# Refining a minibinder against a DUF3168 protein

The target is a DUF3168 domain-containing protein from Bacillaceae: MNKVIEIRKAIQSAIKEAHPNVHFENAPDDAAYPYIVYNLPDSLNNGTLENFVLEVDGWDHPDNGDSTALEMMMDTVDKAMNRKTFVIAPDLFFTIYRDSRETITEKDKRLKHRRYTYQARTYGE

The starting design is a 64-residue minibinder: DKESVAVEGRTFDLSDSIRVEPNNARGLLTFAARRRALAEAERVASELRRDFGLRVEVVLAPPN

The two are predicted to dock like this:
């Protein structure tokens, strides 16, 4: 069993429950708005706990510049992930915890971008 | 904040009086429940044991 791949599959599934346009690492050039891109850029293993950083980015390009739909999408994704313990195997659990929420301002004022950062904690040995 | 457990495509939501404490080395999920939520914790633990063969322990959470 590849732990990283199984964790990624579980995360993909959880985000898909909240929103259909979900992409790992990169969105296609023609991705339909609103969409989500998630990444696992980092991990830390201290011998008893492995902790992954999970970045979840939401993007929308509303004609009226209103970020409400994006904010609702991000909240729905957060509710599907935050404090959820995933059982991958009888001896493999991880829990997702939200660390931070950010608004990232883009040069195009109608391009809306939010980043929620999580830890995916694989509990001890 | 409320916790939940996801296993084999099913999600079990827990009240905010129950905390989930996983332990991979022991293959064990511990539900630490306040007294008012012990019955709920035992019900969910029983479902997880019965339907998925998981090892689940329910304990009384320390007072605040």

The site centers on the target strand running from R83 to V87. The binder's first strand pairs with it through backbone hydrogen bonds from S4 and A6, while binder E3 forms a salt bridge with target R83. Alongside, binder P22, N24 and L29 cover a largely hydrophobic patch around target L92, F93 and Y123.

All structures and binding outcomes here are computational estimates, and none has been measured. Each variant is built on the running best, initially the starting design, and substitutions always refer to the binder.

## 1. K2R, A6S, G27A, R35E

Binder A6 rests against target K84 and F86, K2 and G27 only graze the target, and R35 has no steady contact. If these substitutions are introduced, the target is predicted to find the binder a far looser partner.

The variant cannot be placed reliably and is dropped. Serine's hydroxyl may suit target F86 less well than alanine's methyl group, although its effect is not isolated.

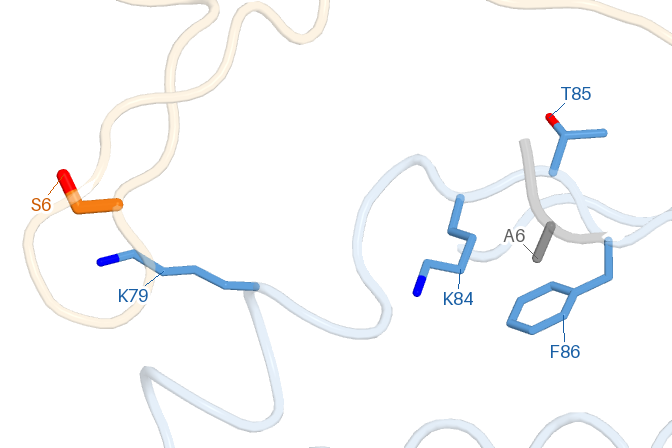
A6S is overlaid near target K84, T85 and F86, with the old side chain gray, the new one orange and target residues blue. Here and below, any dashes link polar atoms that lie close in one sampled model; only those that persist from model to model count as bonds in the text.

## 2. E3Q, A6G, N24D, L28I

Binder E3 pairs with target R83, A6 meets target K84 and F86, N24 hydrogen-bonds to the target backbone at F93 and Y123, and L28 brushes target F93. Together, the substitutions are expected to lower affinity.

Q3 loses the salt bridge, and G6 keeps its backbone bonds but loses its packing. D24 retains only the hydrogen bond to target F93, plausibly because aspartate lacks asparagine's side-chain donor. New contacts between binder T11 and target K84 apparently do not compensate, so the starting design stays.

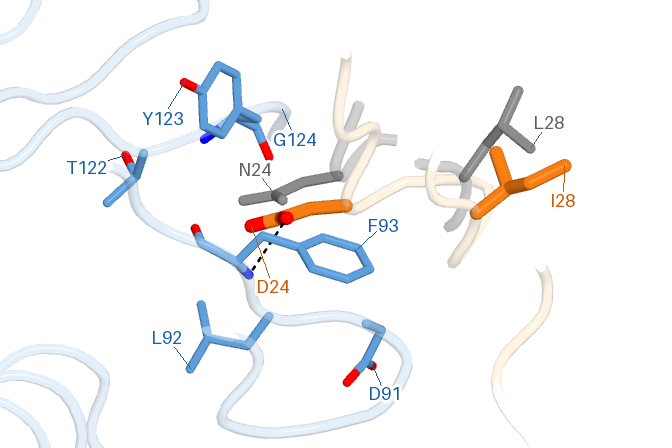
N24D and L28I appear with target D91, L92, F93 and Y123.

## 3. D1R, A25N, G27Y, L54A

Binder D1, A25 and L54 lie against target R83, E125 and V87, respectively, while G27 skims target P90, D91 and F93. As modeled, the combination appears to impair binding severely.

No dependable complex emerges. Arginine may repel target R83, tyrosine may crowd the interface, and alanine may leave target V87 less covered.

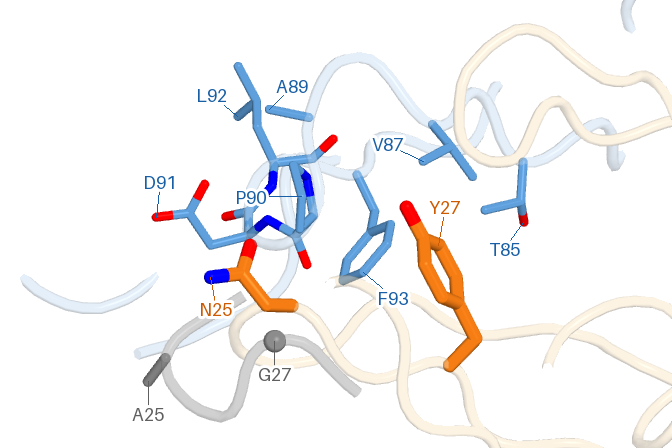
A25N and G27Y are overlaid near target P90, D91, L92 and F93.

## 4. D1K, E3K, A25E, L54V

Binder D1 and E3 both touch target R83, A25 touches target E125, and L54 touches target V87. For this variant, predicted affinity relative to the running best falls sharply.

Its placement is uncertain, but repulsion is a reasonable explanation: the original arrangement would put lysines beside an arginine and one glutamate beside another.

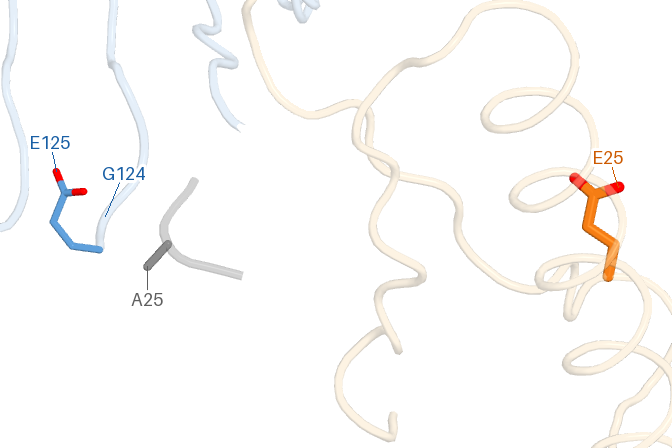
A25E is overlaid near target G124 and E125.

## 5. S4N, P22V, L29M, L54I

Binder S4 makes backbone bonds with target R83 and T85, P22 and L29 share target F93, and L54 covers target V87. With these substitutions, the target is expected to find the binder a much looser partner.

The model settles on no clear arrangement. Three replacements remain nonpolar, so side-chain shape may matter, but S4N could equally be responsible.

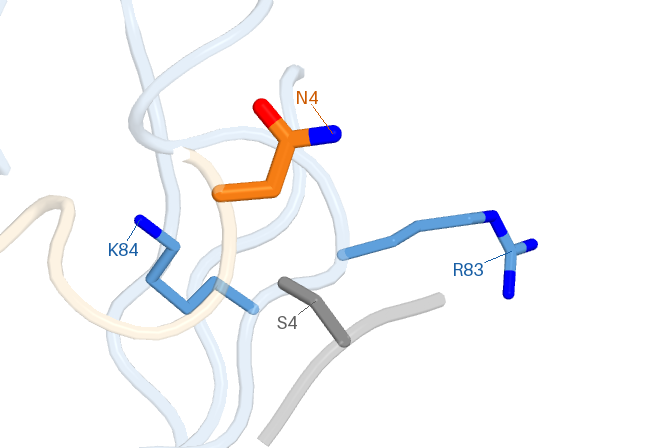
S4N is overlaid near target R83 and K84.

## 6. S4A, V5T, A6S, N24D

Binder S4 and A6 supply the strand pairing, V5 lightly contacts target T85 and V87, and N24 bonds to the target backbone. This set is expected to lower affinity greatly.

The new contacts cannot be assigned. Hydroxyls at binder positions 5 and 6 may be costly to bury, and N24D again removes a hydrogen-bond donor.

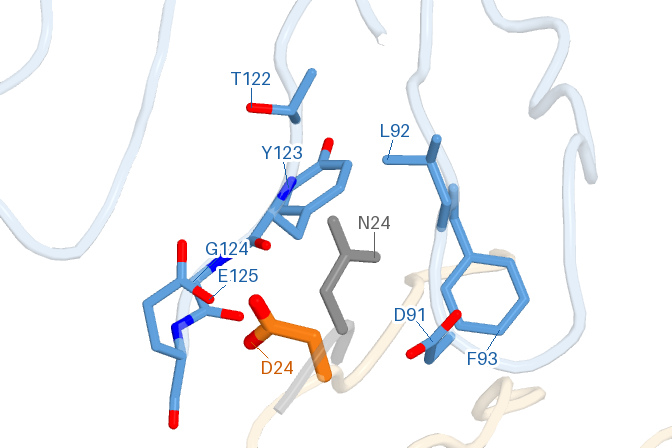
N24D is overlaid near target D91, L92, F93 and Y123.

## 7. D1E, E3D, N23D

Binder D1 and E3 sit against target R83, and N23 lies at the fringe of target F93 and Y123 through E125. The modeled substitutions appear to enhance binding, and all three are carried forward into the running best.

E1, one methylene longer than aspartate, reaches a salt bridge with target R98 and a hydrogen bond with target N82. D3 preserves the bridge to target R83, while D23 remains peripheral. Binder S4 also gains a hydrogen bond to target K84, and binder R19 now leans on target R83. Engaging both target arginines is a plausible source of the gain, though no substitution is tested alone.

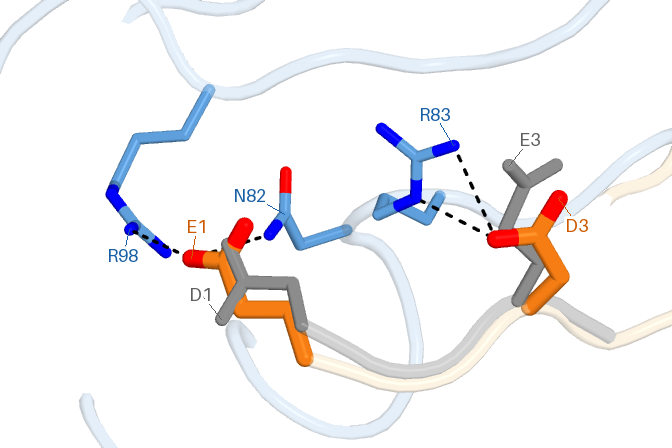
D1E and E3D appear with target N82, R83 and R98.

## 8. D16A, E21R, R36E

Binder E21 grazes target Y123, while D16 and R36 occupy binder loops without lasting target contact. For this variant, computed affinity falls far below that of the running best, variant 7.

No reliable complex is obtained, and the sparse original contacts do not explain the loss.

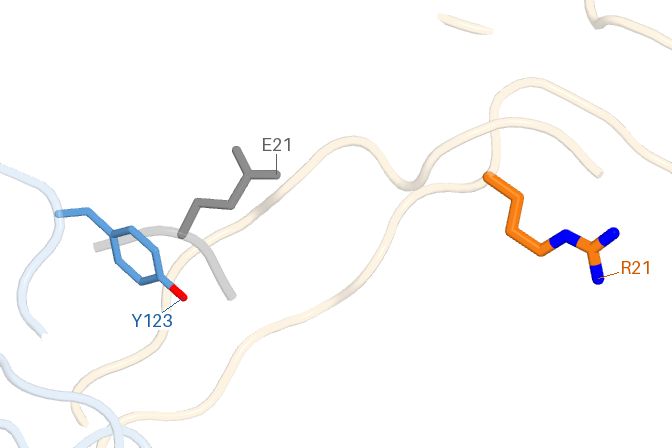
E21R is overlaid near target Y123.

## 9. A6Q, P22M, N24I

Binder A6 meets target K84 and F86, P22 lies across target T85, F93 and Y123, and N24 bonds to the backbone of target F93. If all three are replaced, the target is predicted to find the binder a far looser partner.

Q6 keeps the strand pairing and adds a hydrogen bond to target K84. However, M22 leaves target T85 and Y123, and I24 gives up the backbone bond, touching target T48, L49 and Y123 instead. Isoleucine's side chain cannot hydrogen-bond, so the binder probably loses an anchor.

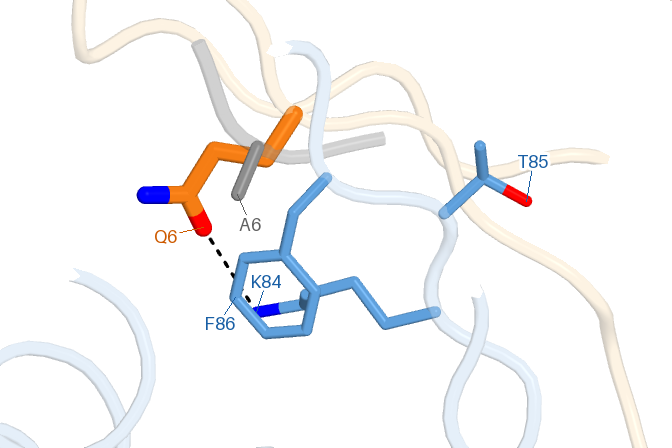
A6Q appears with target K84, T85 and F86.

## 10. S4D, G9A, R19S, P22Q

Binder S4 bonds to the target strand, G9 brushes target E17, R19 adjoins target R83, and P22 covers the aromatic patch. These substitutions are expected to lower affinity substantially.

The binding arrangement is unresolved. Flexible, polar glutamine may be a poor substitute for proline's compact ring against target F93.

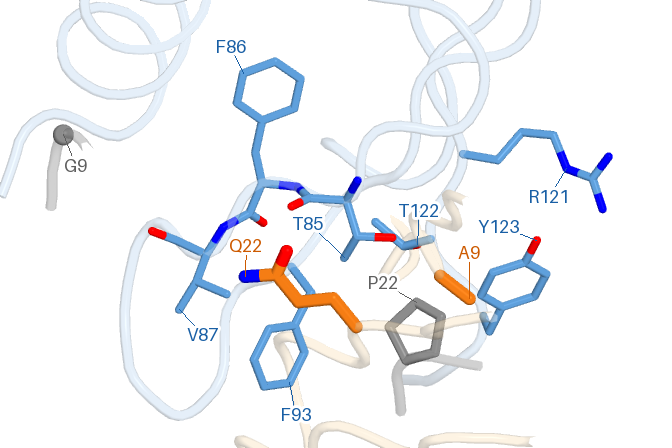
P22Q and G9A are overlaid with target T85, F93 and Y123 in view.

## 11. E1D, D3E, A6S, D16A

Binder E1 and D3, which bridge to target R98 and R83, revert to their starting identities. Binder A6 touches target K84 and F86, and D16 has no steady partner. In the model, this combination appears to impair binding heavily.

The variant has no trustworthy placement. The reversions may forfeit the bridge to target R98, and A6S recurs from variants 1 and 6, making it suspect without proving it responsible.

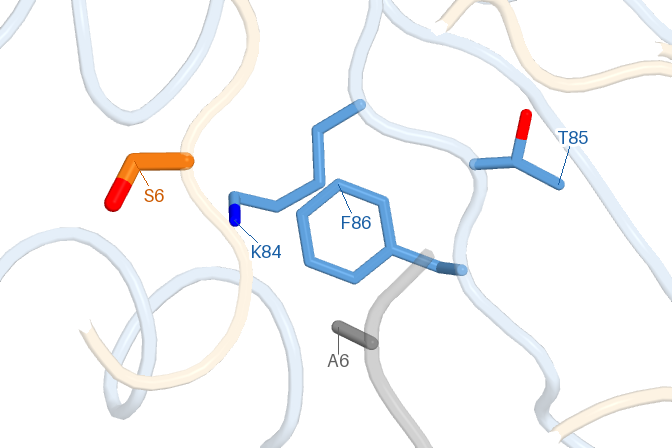
A6S is overlaid near target K84, T85 and F86.

## 12. E1R, D3L, G27S

Binder E1 and D3 engage the two target arginines, and G27 skims the target surface around D91. Relative to the running best, predicted affinity falls steeply.

Both salt bridges vanish, although L3 still rests on target R83 and S27 now meets target D91. This suggests that packing cannot replace complementary charge here.

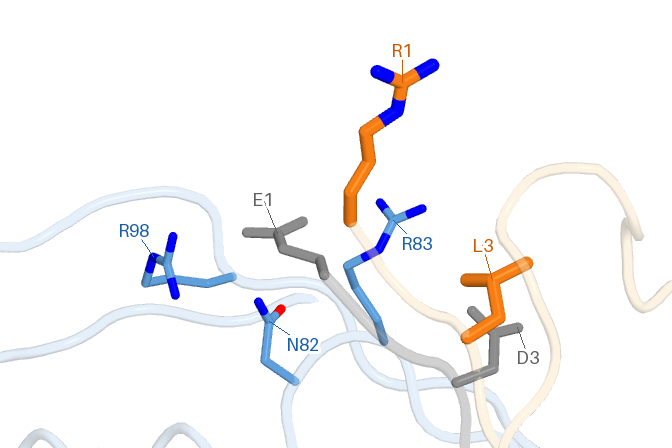
E1R and D3L appear with target N82, R83 and R98.

## 13. P22Y, G27W, L28V

Binder P22 sits on target T85, F93 and Y123, while G27 and L28 make only glancing contact with target F93. With these substitutions, the binder is predicted to become a much looser partner.

The binder shifts position. Y22 moves to target T48, W27 contacts target T48, L49, F93 and Y123, and V28 has no steady contact. The large rings probably do not fit the earlier arrangement.

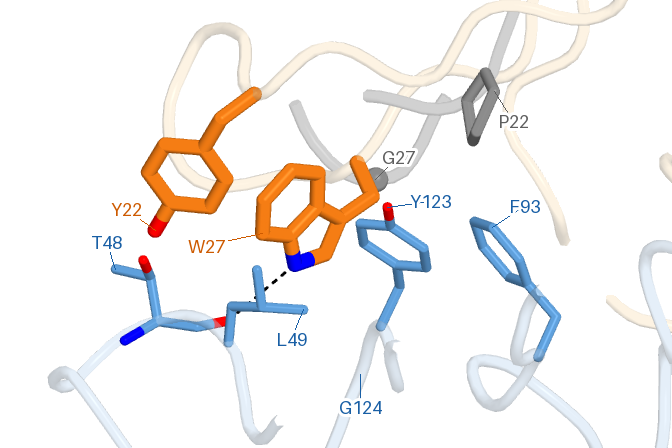
G27W and P22Y appear with target T48, L49, F93 and Y123, with the old binder superimposed.

## 14. E1T, A6L, R19D, G27H

Binder E1 bridges to target R98, A6 meets target K84 and F86, R19 faces the like-charged target R83, and G27 grazes target D91. The set is expected to lower affinity sharply.

D19 forms a salt bridge with target R83, L6 keeps alanine's contacts, and H27 rests on target D91. T1, however, loses the links to target N82 and R98. That loss, or the added bulk at binder positions 6 and 27, may outweigh the new bridge.

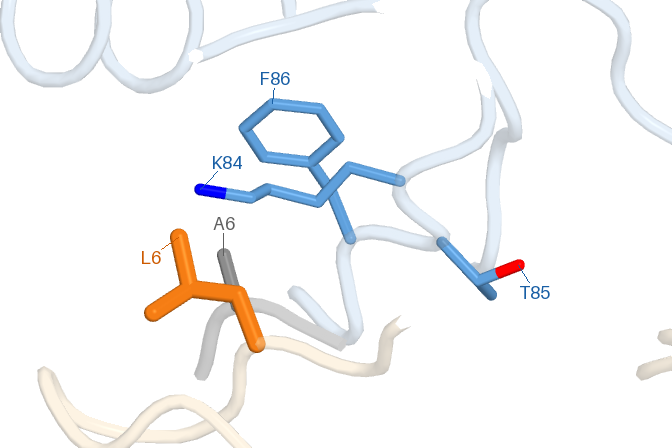
A6L appears with target K84, T85 and F86.

## 15. D16A, E21R, A32V, R36E

Binder E21 brushes target Y123, while binder D16, A32 and R36 make no persistent contact. The modeled combination appears to enhance binding, and all four substitutions enter the running best.

R21 forms a salt bridge with target E125, despite lying near target R83. Binder N24 gains packing against target L49 and a hydrogen bond to the backbone of target T122. The hydrogen bonds to target N82 and K84 are lost, as is binder P22's contact with target Y123.

This variant differs from variant 8 only by A32V, so valine makes the difference in this background. It has no steady target contact, but beta-branched residues favor strands, and it may stabilize the binder's fourth strand.

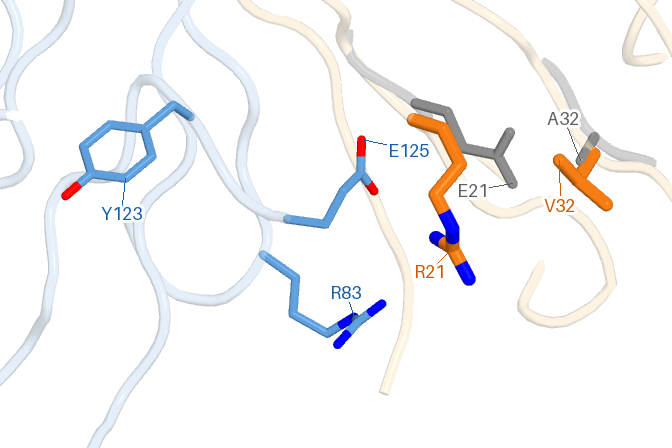
E21R and A32V appear with target R83, Y123 and E125.

## 16. D3S, R19K, D23F

Binder D3 and R19 both contact target R83, and D23 lightly touches target F93. For this variant, predicted affinity falls far below the running best.

No clear complex forms in the model. Serine cannot keep the salt bridge to target R83, which is one likely contributor.

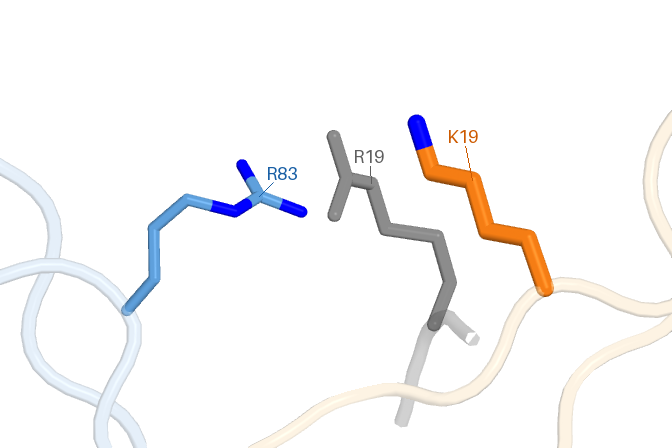
R19K is overlaid near target R83.

## 17. S4R, A6M, D23L, G27V

Binder S4 and A6 pair with the target strand, while D23 and G27 border target F93. If these substitutions are introduced, the target is expected to find the binder a far looser partner.

Its position cannot be established. Larger side chains may prevent the close approach that strand pairing requires.

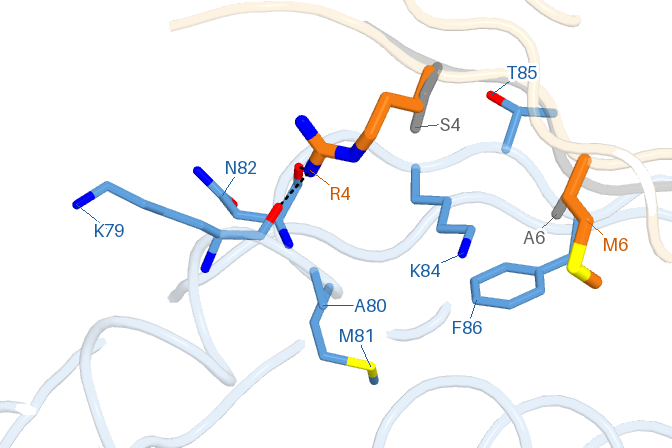
S4R and A6M appear with target N82, K84, T85 and F86.

## What this target wants from a binder

The best design overall is variant 15, which carries D1E, E3D, D16A, E21R, N23D, A32V and R36E. It has a confidently modeled interface and is predicted to bind far better than the start.

Its sequence is: EKDSVAVEGRTFDLSASIRVRPDNARGLLTFVARREALAEAERVASELRRDFGLRVEVVLAPPN

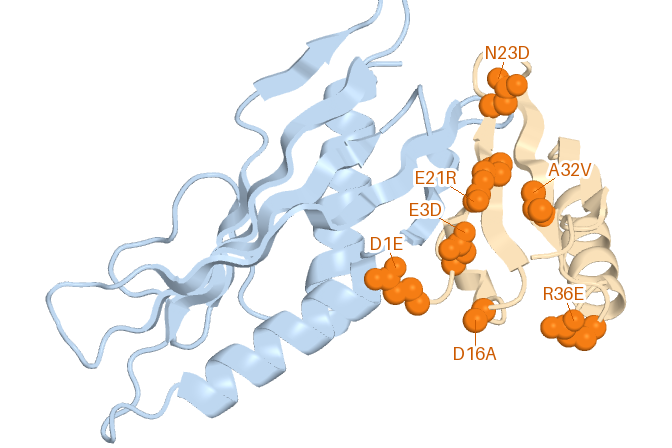
The final complex shows the target in pale blue and the binder in pale orange, with side chains that differ from the start as orange spheres.

The predictions favor a binder strand paired with target R83 through V87, with small residues at binder positions 4 and 6, here serine and alanine. They also favor matched charges: acidic side chains at binder positions 1 and 3 for target R98 and R83, and arginine at 21 for target E125, supported by valine at 32.

On the hydrophobic surface, the favored binder places P22 and L29 against target F93, V20 against target T85, and V7 and L54 against target V87. Asparagine at binder position 24 adds hydrogen bonds to the target backbone.

The predictions disfavor combinations that remove the binder's N-terminal acids, put serine at position 6, or replace P22, N24 or G27. Because these substitutions were made in groups, each individual preference remains an inference.